# Fitting a helical minibinder to a polar patch of loops

How do you hold on to a surface that is already comfortable in water? That was the problem posed by this site on the pectin degradation protein of Halalkalibacterium halodurans. It consists mostly of loops and is rich in histidines, serines and acidic residues, whose polar groups must shed water before they can meet a partner.

The target had this sequence: MDFELWEYPEPGIKRKLYKPGEKLMIMKVVFEEGAEGASHSHPHEQLTYCLKGDMEFTIKGKVKRIQEGEVLTIPPHAVHGAKALAPSIILDVFTPLREDLLSDTSSV

The starting design was a helical minibinder of 92 residues: SLERVIREVERAIREFERRIEEFRRFFEREGPPELREEFELSREGLEEIIELIKEGLRRARTLAEAERLLRAIRFNAKHSLRSLRLLARRVQ

Every structure and outcome here was computed, and none was measured at the bench. Each mutant was compared with the parent sequence, meaning the best design up to that point, and its mutations were carried forward only if it ranked better.

## Leu2Met and Leu41Arg

Leu2Met with Leu41Arg was predicted to be neutral. Binder position 2, in helix 1, had no lasting contact with the target before or after. On helix 2, arginine lay against the target's His77 as leucine had, perhaps because its long carbon stem could stand in for a hydrophobic side chain.

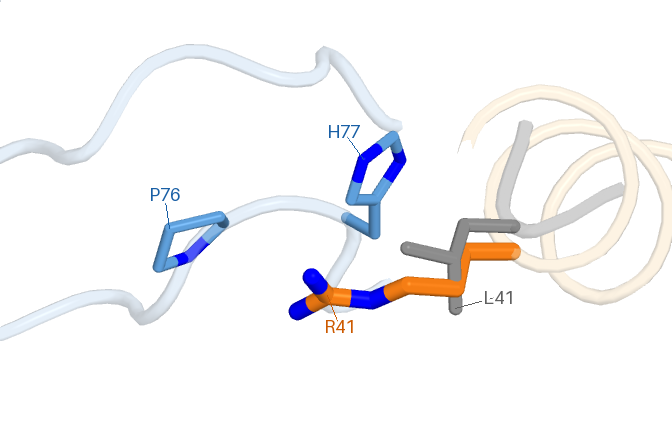
Leu41Arg beside target Pro76 and His77, with the old side chain in gray, the new one in orange and target residues in blue. Dashes in these pictures mark polar contacts in a single prediction; the text counts only contacts that most of the models share.

## Glu38Phe and Asn76Trp

Glu38Phe with Asn76Trp produced a large predicted loss. In the parent sequence, Glu38 hydrogen-bonded to target His77, while Asn76, on helix 3, bonded to the backbone of target Ser39 and rested against His40. The mutant could not be placed reliably, so its contacts were unknown. Trading these polar groups for bulky rings plausibly spoiled the fit, although either mutation could have been responsible.

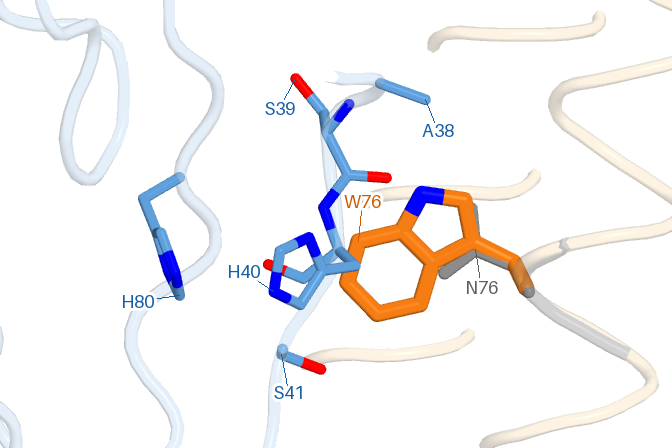
Asn76Trp, with the mutant laid onto the parent's pose, near target Ala38, Ser39, His40 and Ser41.

## Arg68Ala and Leu86Ala

Arg68Ala and Leu86Ala, both on helix 3, left predicted affinity about where it was. The binder lost its salt bridge from position 68 to target Glu36, and Ala86 only grazed target Glu99, where leucine had packed. Meanwhile, binder His79 gained a hydrogen bond to target Asp100. Either that compensated, or the lost contacts may have been worth little.

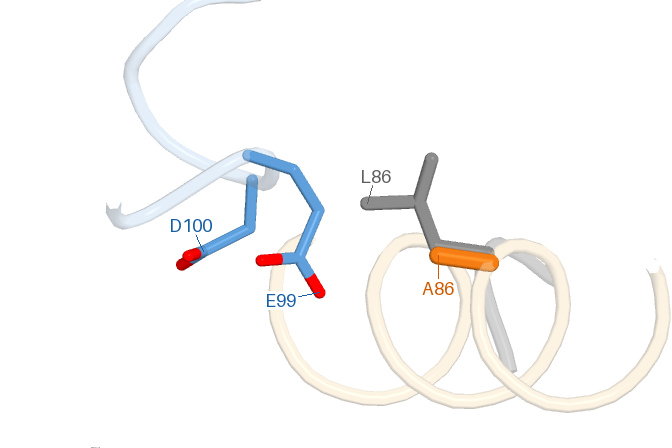
Leu86Ala with target Glu99 and Asp100.

## Glu37Arg and Arg82Leu

Glu37Arg with Arg82Leu gave a predicted gain, and this mutant became the parent sequence. Position 37, on helix 2, made no consistent target contact in either form. On helix 3, Leu82 took over arginine's packing against target Asp100, and binder His79 again formed a hydrogen bond to that aspartate.

You might have expected arginine to suit an acidic neighbour, but it had made no salt bridge there. Leucine may have supplied the packing with less flexibility to lose, though the two mutations were never separated.

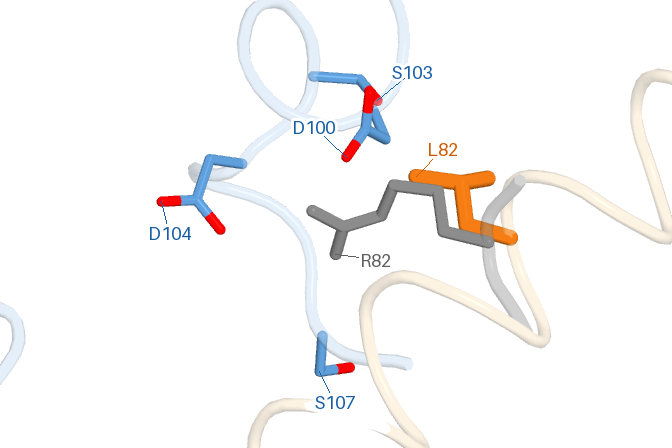
Arg82Leu with target Asp100, Ser103, Asp104 and Ser107.

## Leu52Val and Arg68Lys

Predicted affinity fell with Leu52Val and Arg68Lys. The shorter valine on helix 2 lost leucine's faint contact with target Ser39 and Val79. Lys68 kept the salt bridge to target Glu36 and also packed against it. These contacts hardly explained the loss; valine's weaker preference for helices was one possible contributor.

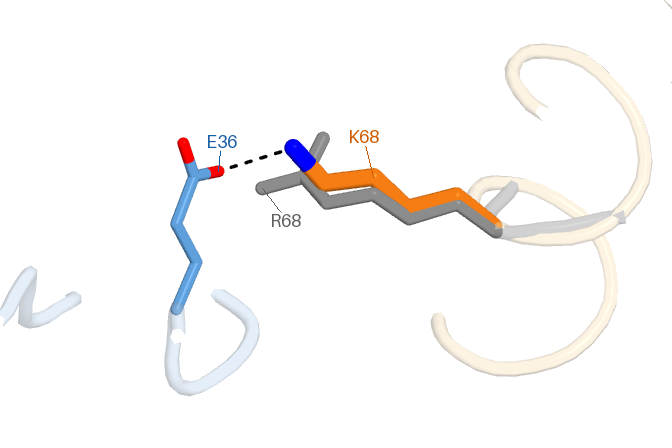
Arg68Lys beside target Glu36.

## Ile49Val and Phe75Tyr

Ile49Val with Phe75Tyr was predicted to be beneficial, and both mutations entered the parent sequence. Val49, on helix 2, still sat against target His40 and Val79, giving up isoleucine's contact with Ser41. Tyr75, on helix 3, kept a ring against target His40 and added a hydrogen bond to target Arg15. Binder His79 also settled against target Asp100.

A hydroxyl lets an aromatic ring engage polar surroundings, which makes tyrosine an attractive explanation, but the valine could have contributed too.

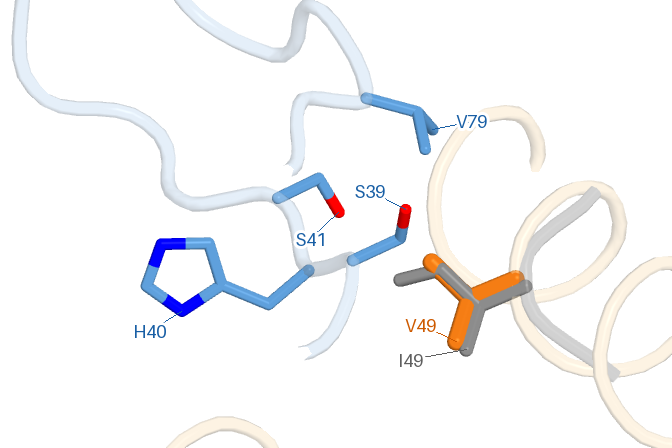
Ile49Val with target Ser39, His40, Ser41 and Val79.

## Glu48Asp and Ala72Tyr

The mutant carrying Glu48Asp and Ala72Tyr ranked far worse. Asp48, on helix 2, retained glutamate's contact with target Val79. On helix 3, Ala72 had only brushed target Ala38, whereas tyrosine pressed against it. The ring may have been too large for that space, and shortening the acid may have added a cost.

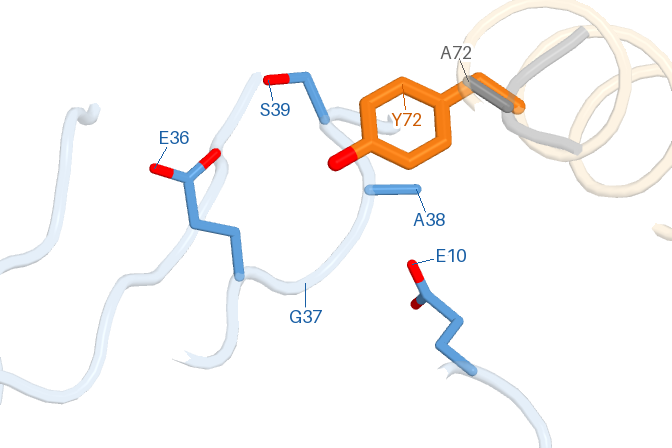
Ala72Tyr with target Glu10, Glu36, Gly37, Ala38 and Ser39.

## Gly45Met and Leu82Trp

Gly45Met with Leu82Trp was predicted to be strongly deleterious. Gly45, on helix 2, had lain just within reach of target Ser41, His77 and Val79, and methionine packed against the latter two. Where Leu82 had met target Asp100 and Val108, tryptophan covered Glu99, Asp100 and Ser103, hydrogen-bonding to the serine. Binder Lys78 also gained a salt bridge to target Asp104, and binder Ser83 met target Pro43.

Notice that a richer set of contacts accompanied a poorer prediction. Added bulk can create contacts while disturbing the overall fit.

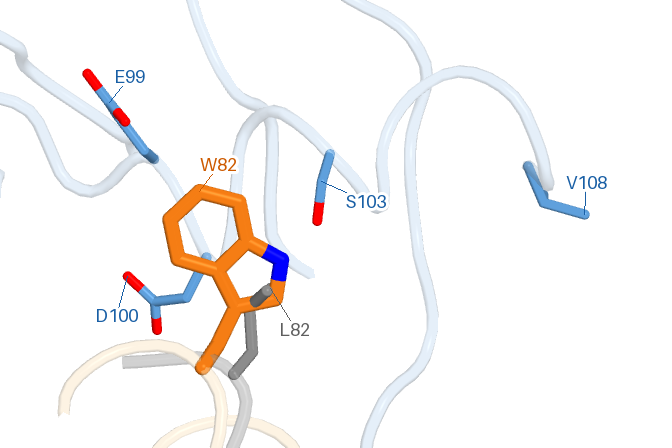
Leu82Trp with target Glu99, Asp100, Ser103 and Val108.

## Leu41Arg

On its own, Leu41Arg made no appreciable difference to predicted affinity. Arginine again replaced leucine against target His77, and binder Ser42 picked up a hydrogen bond to the same histidine without any evident benefit.

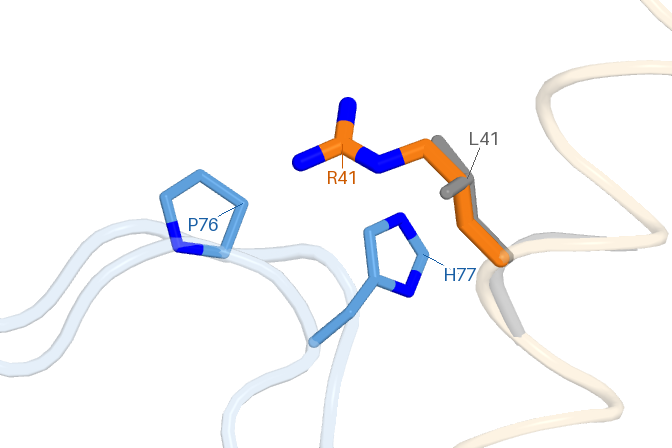
Leu41Arg with target Pro76 and His77.

## Ala12Arg and His79Phe

Ala12Arg with His79Phe brought a predicted loss. Position 12, in helix 1, formed no stable target contact either way. His79, on helix 3, had both packed against target Asp100 and hydrogen-bonded to it. Phenylalanine touched target Asp100 and Leu101 but had no donor for that bond, the likelier cause, although an indirect effect of Arg12 remained possible.

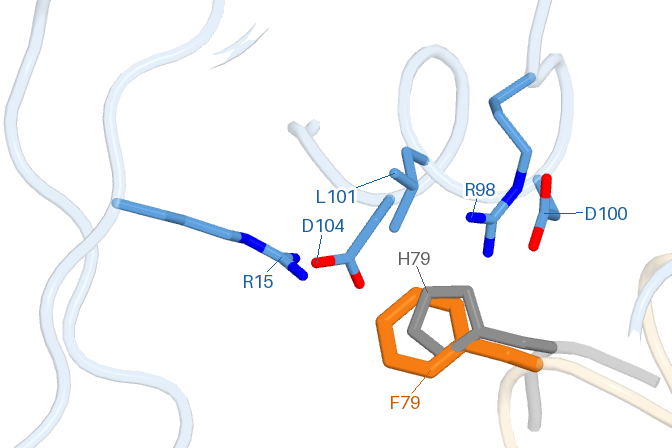
His79Phe with target Arg15, Arg98, Asp100, Leu101 and Asp104.

## Gly45Met

With Gly45Met alone, predicted affinity fell sharply. Methionine again turned glycine's glancing approach into packing against target His77 and Val79, and binder Lys78 came to rest on target Thr105. This mutation was thus sufficient for a large predicted loss, leaving the effect of the earlier Trp82 unresolved. Having no side chain probably allowed helix 2 to sit close to the target's loops.

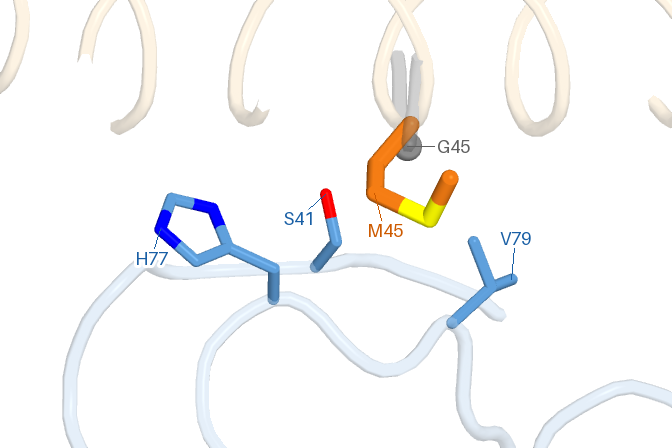
Gly45Met with target Ser41, His77 and Val79.

## Leu41Lys

Leu41Lys was predicted to be neutral. Lysine preserved the packing against target His77, and binder Lys78 formed a salt bridge with target Asp104. Leucine, arginine and lysine all offer a stretch of hydrocarbon, which seemed to be enough at position 41, with or without a positive charge.

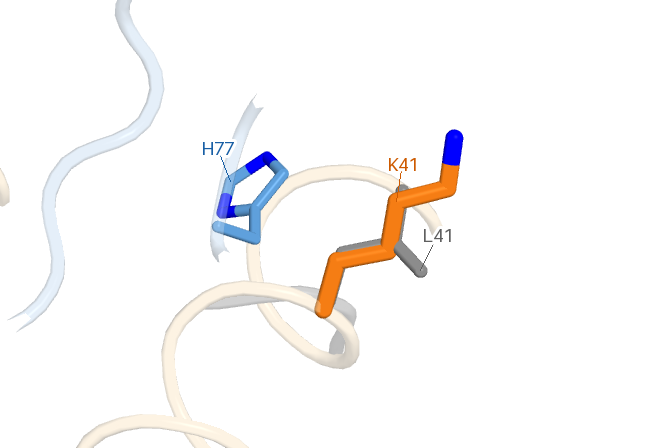
Leu41Lys beside target His77.

## Ala72Tyr

Ala72Tyr by itself ranked worse. In place of alanine's light touch, tyrosine packed against target Ala38 and hydrogen-bonded to target Glu36, but the bond apparently did not repay the cost of accommodating the ring. The predicted loss had been larger alongside Glu48Asp, suggesting that the shorter acid had done harm in that pairing.

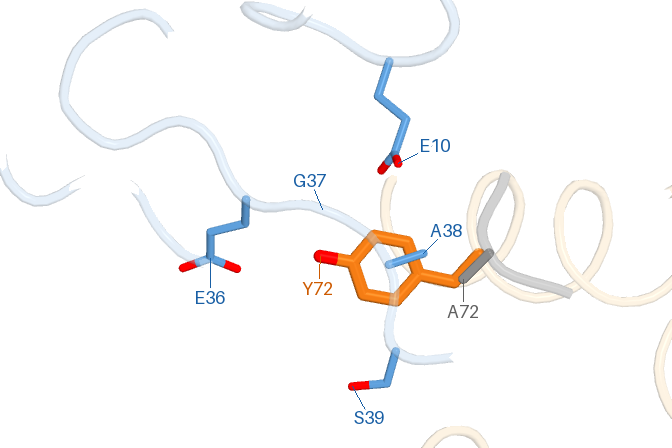
Ala72Tyr near target Glu10 and the stretch from Glu36 to Ser39.

## Arg71Gln

Arg71Gln, on helix 3, was predicted to be deleterious. Both side chains lay against target Pro11, so the contacts did not account for the difference. Arginine's greater length, or its charge near target Glu10, may have mattered.

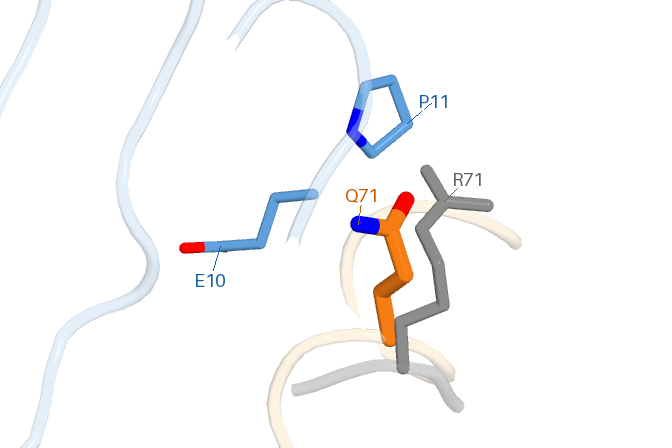
Arg71Gln with target Glu10 and Pro11.

## Glu38Lys and Glu48Lys

The charge reversals Glu38Lys and Glu48Lys lowered predicted affinity. Lys38 lost glutamate's hydrogen bond to target His77 and scarcely reached that residue, while Lys48 kept the contact with target Val79. A charged lysine cannot accept a hydrogen bond as a carboxylate does, which offered one explanation, but neither reversal was tested alone.

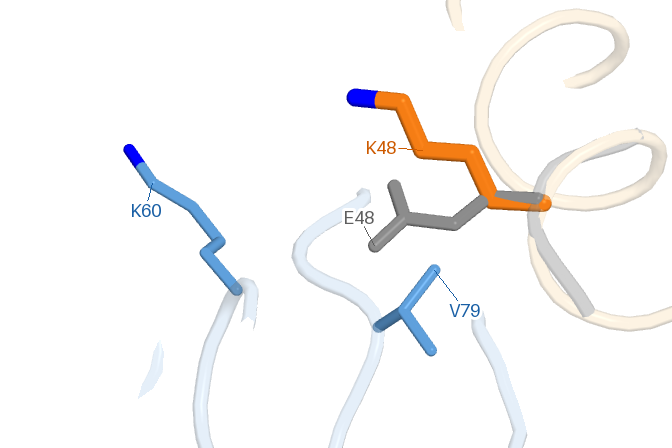
Glu48Lys with target Lys60 and Val79.

## Ser83Asn

Predicted affinity rose with Ser83Asn, and the mutation joined the parent sequence. Serine, on helix 3, had only skimmed target Asp100, whereas asparagine packed against both Asp100 and Pro43. Here the credit belonged to a single mutation. A modestly longer side chain seemed to fill a gap between two parts of the target while staying polar enough for its surroundings.

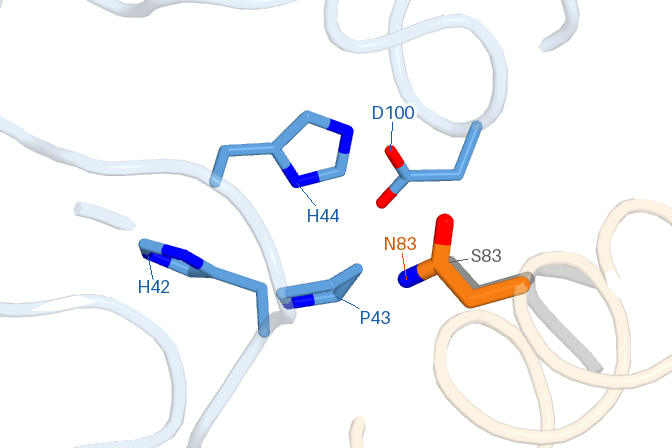
Ser83Asn with target His42, Pro43, His44 and Asp100.

## Lys78Ile and Ser80Pro

A large predicted loss followed Lys78Ile and Ser80Pro. Isoleucine exchanged lysine's salt bridge to target Asp104 for packing against Thr105. Pro80, like serine, made only marginal contact with target Ser41, and binder His79 gained a hydrogen bond to the backbone of target Asp100. Proline lacks the amide hydrogen that a helix relies on, so a distorted helix 3, the missing salt bridge or both could have been responsible.

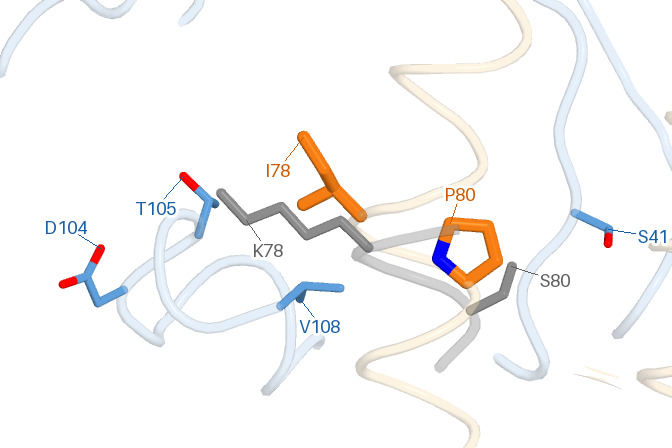
Lys78Ile and Ser80Pro with target Ser41, Asp104, Thr105 and Val108.

## Gly45Ala and Ala72Leu

Gly45Ala with Ala72Leu ranked worse than the parent sequence. Ala45 packed against target His77, and Leu72 against target Ala38 and Ser39, where the smaller originals had made only light contact. Their separate effects were unknown, but the result agreed with the methionine and tyrosine mutants in suggesting little spare room at these positions.

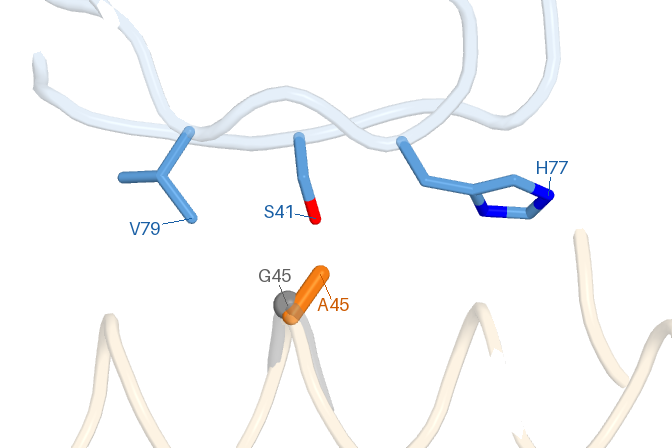
Gly45Ala with target Ser41, His77 and Val79.

## Leu52Glu

Leu52Glu left predicted affinity essentially unchanged. Leucine's slight contact with target Ser39 and Val79 gave way to a hydrogen bond to Ser39, which may only have offset the cost of drawing a carboxylate out of water. Position 52 evidently did not require a hydrophobic residue.

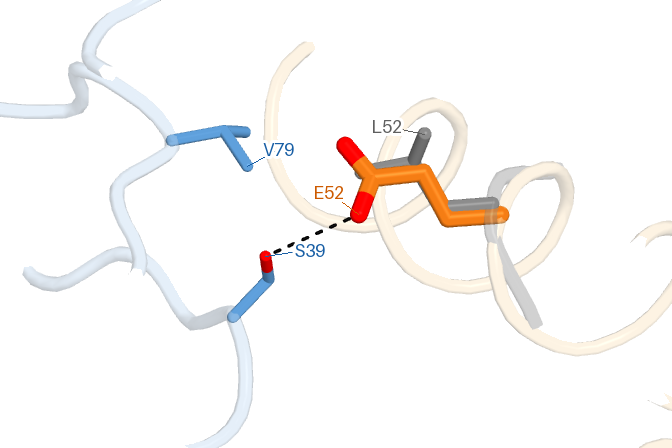
Leu52Glu with target Ser39 and Val79.

## Glu37Arg, Ile49Val, Phe75Tyr, Arg82Leu and Ser83Asn together

The best design overall carried these five mutations: SLERVIREVERAIREFERRIEEFRRFFEREGPPELRREFELSREGLEEVIELIKEGLRRARTLAEAERLLRAIRYNAKHSLLNLRLLARRVQ

It ranked far better than the starting design, and its interface was predicted with confidence. Some details had shifted along the way: binder Tyr75 now lay against target His40, Ser106 and Ser107, with its hydrogen bond going to Ser107, and binder Arg68 was no longer among the steady contacts.

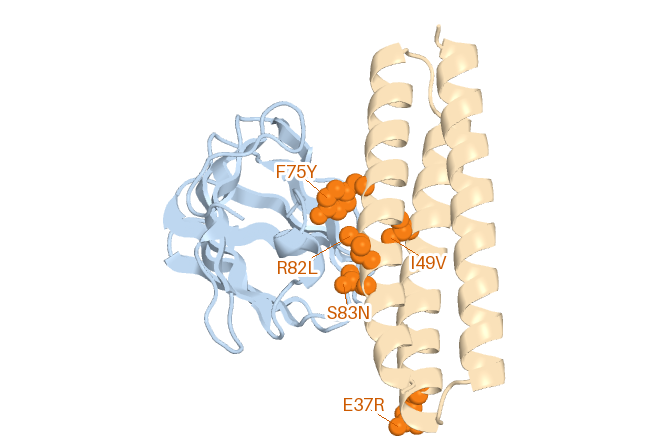
The whole final complex, with the target in pale blue, the binder in pale orange and side chains that differ from the start as orange spheres.

So what did this target want from a binder? On helix 2, the predictions favored keeping Glu38 as a hydrogen-bond partner for target His77, with leucine, arginine or lysine at position 41 lying against the same histidine. Binder Glu48 and the compact, hydrophobic Val49 covered target Val79, and the valine also met His40.

On helix 3, the favored design placed Arg71 against target Pro11, a tyrosine at 75 against target His40, and the small amide of Asn76 at the backbone of target Ser39. It met the target's acidic stretch with a positive Lys78 for Asp104, a hydrogen-bonding His79 for Asp100, and packing from Leu82, Asn83 and the seemingly more dispensable Leu86. Single mutations supported Arg71 and Asn83, whereas the other helix 3 preferences rested on paired changes.

The predictions argued against enlarging binder Gly45 or Ala72 and, less directly, against putting proline in helix 3 or replacing the hydrogen-bonding residues at 38, 76 and 79 with hydrophobic rings. They favored small residues where the helices approached the target closely, matched polar partners, and modest extra reach where there was room for it.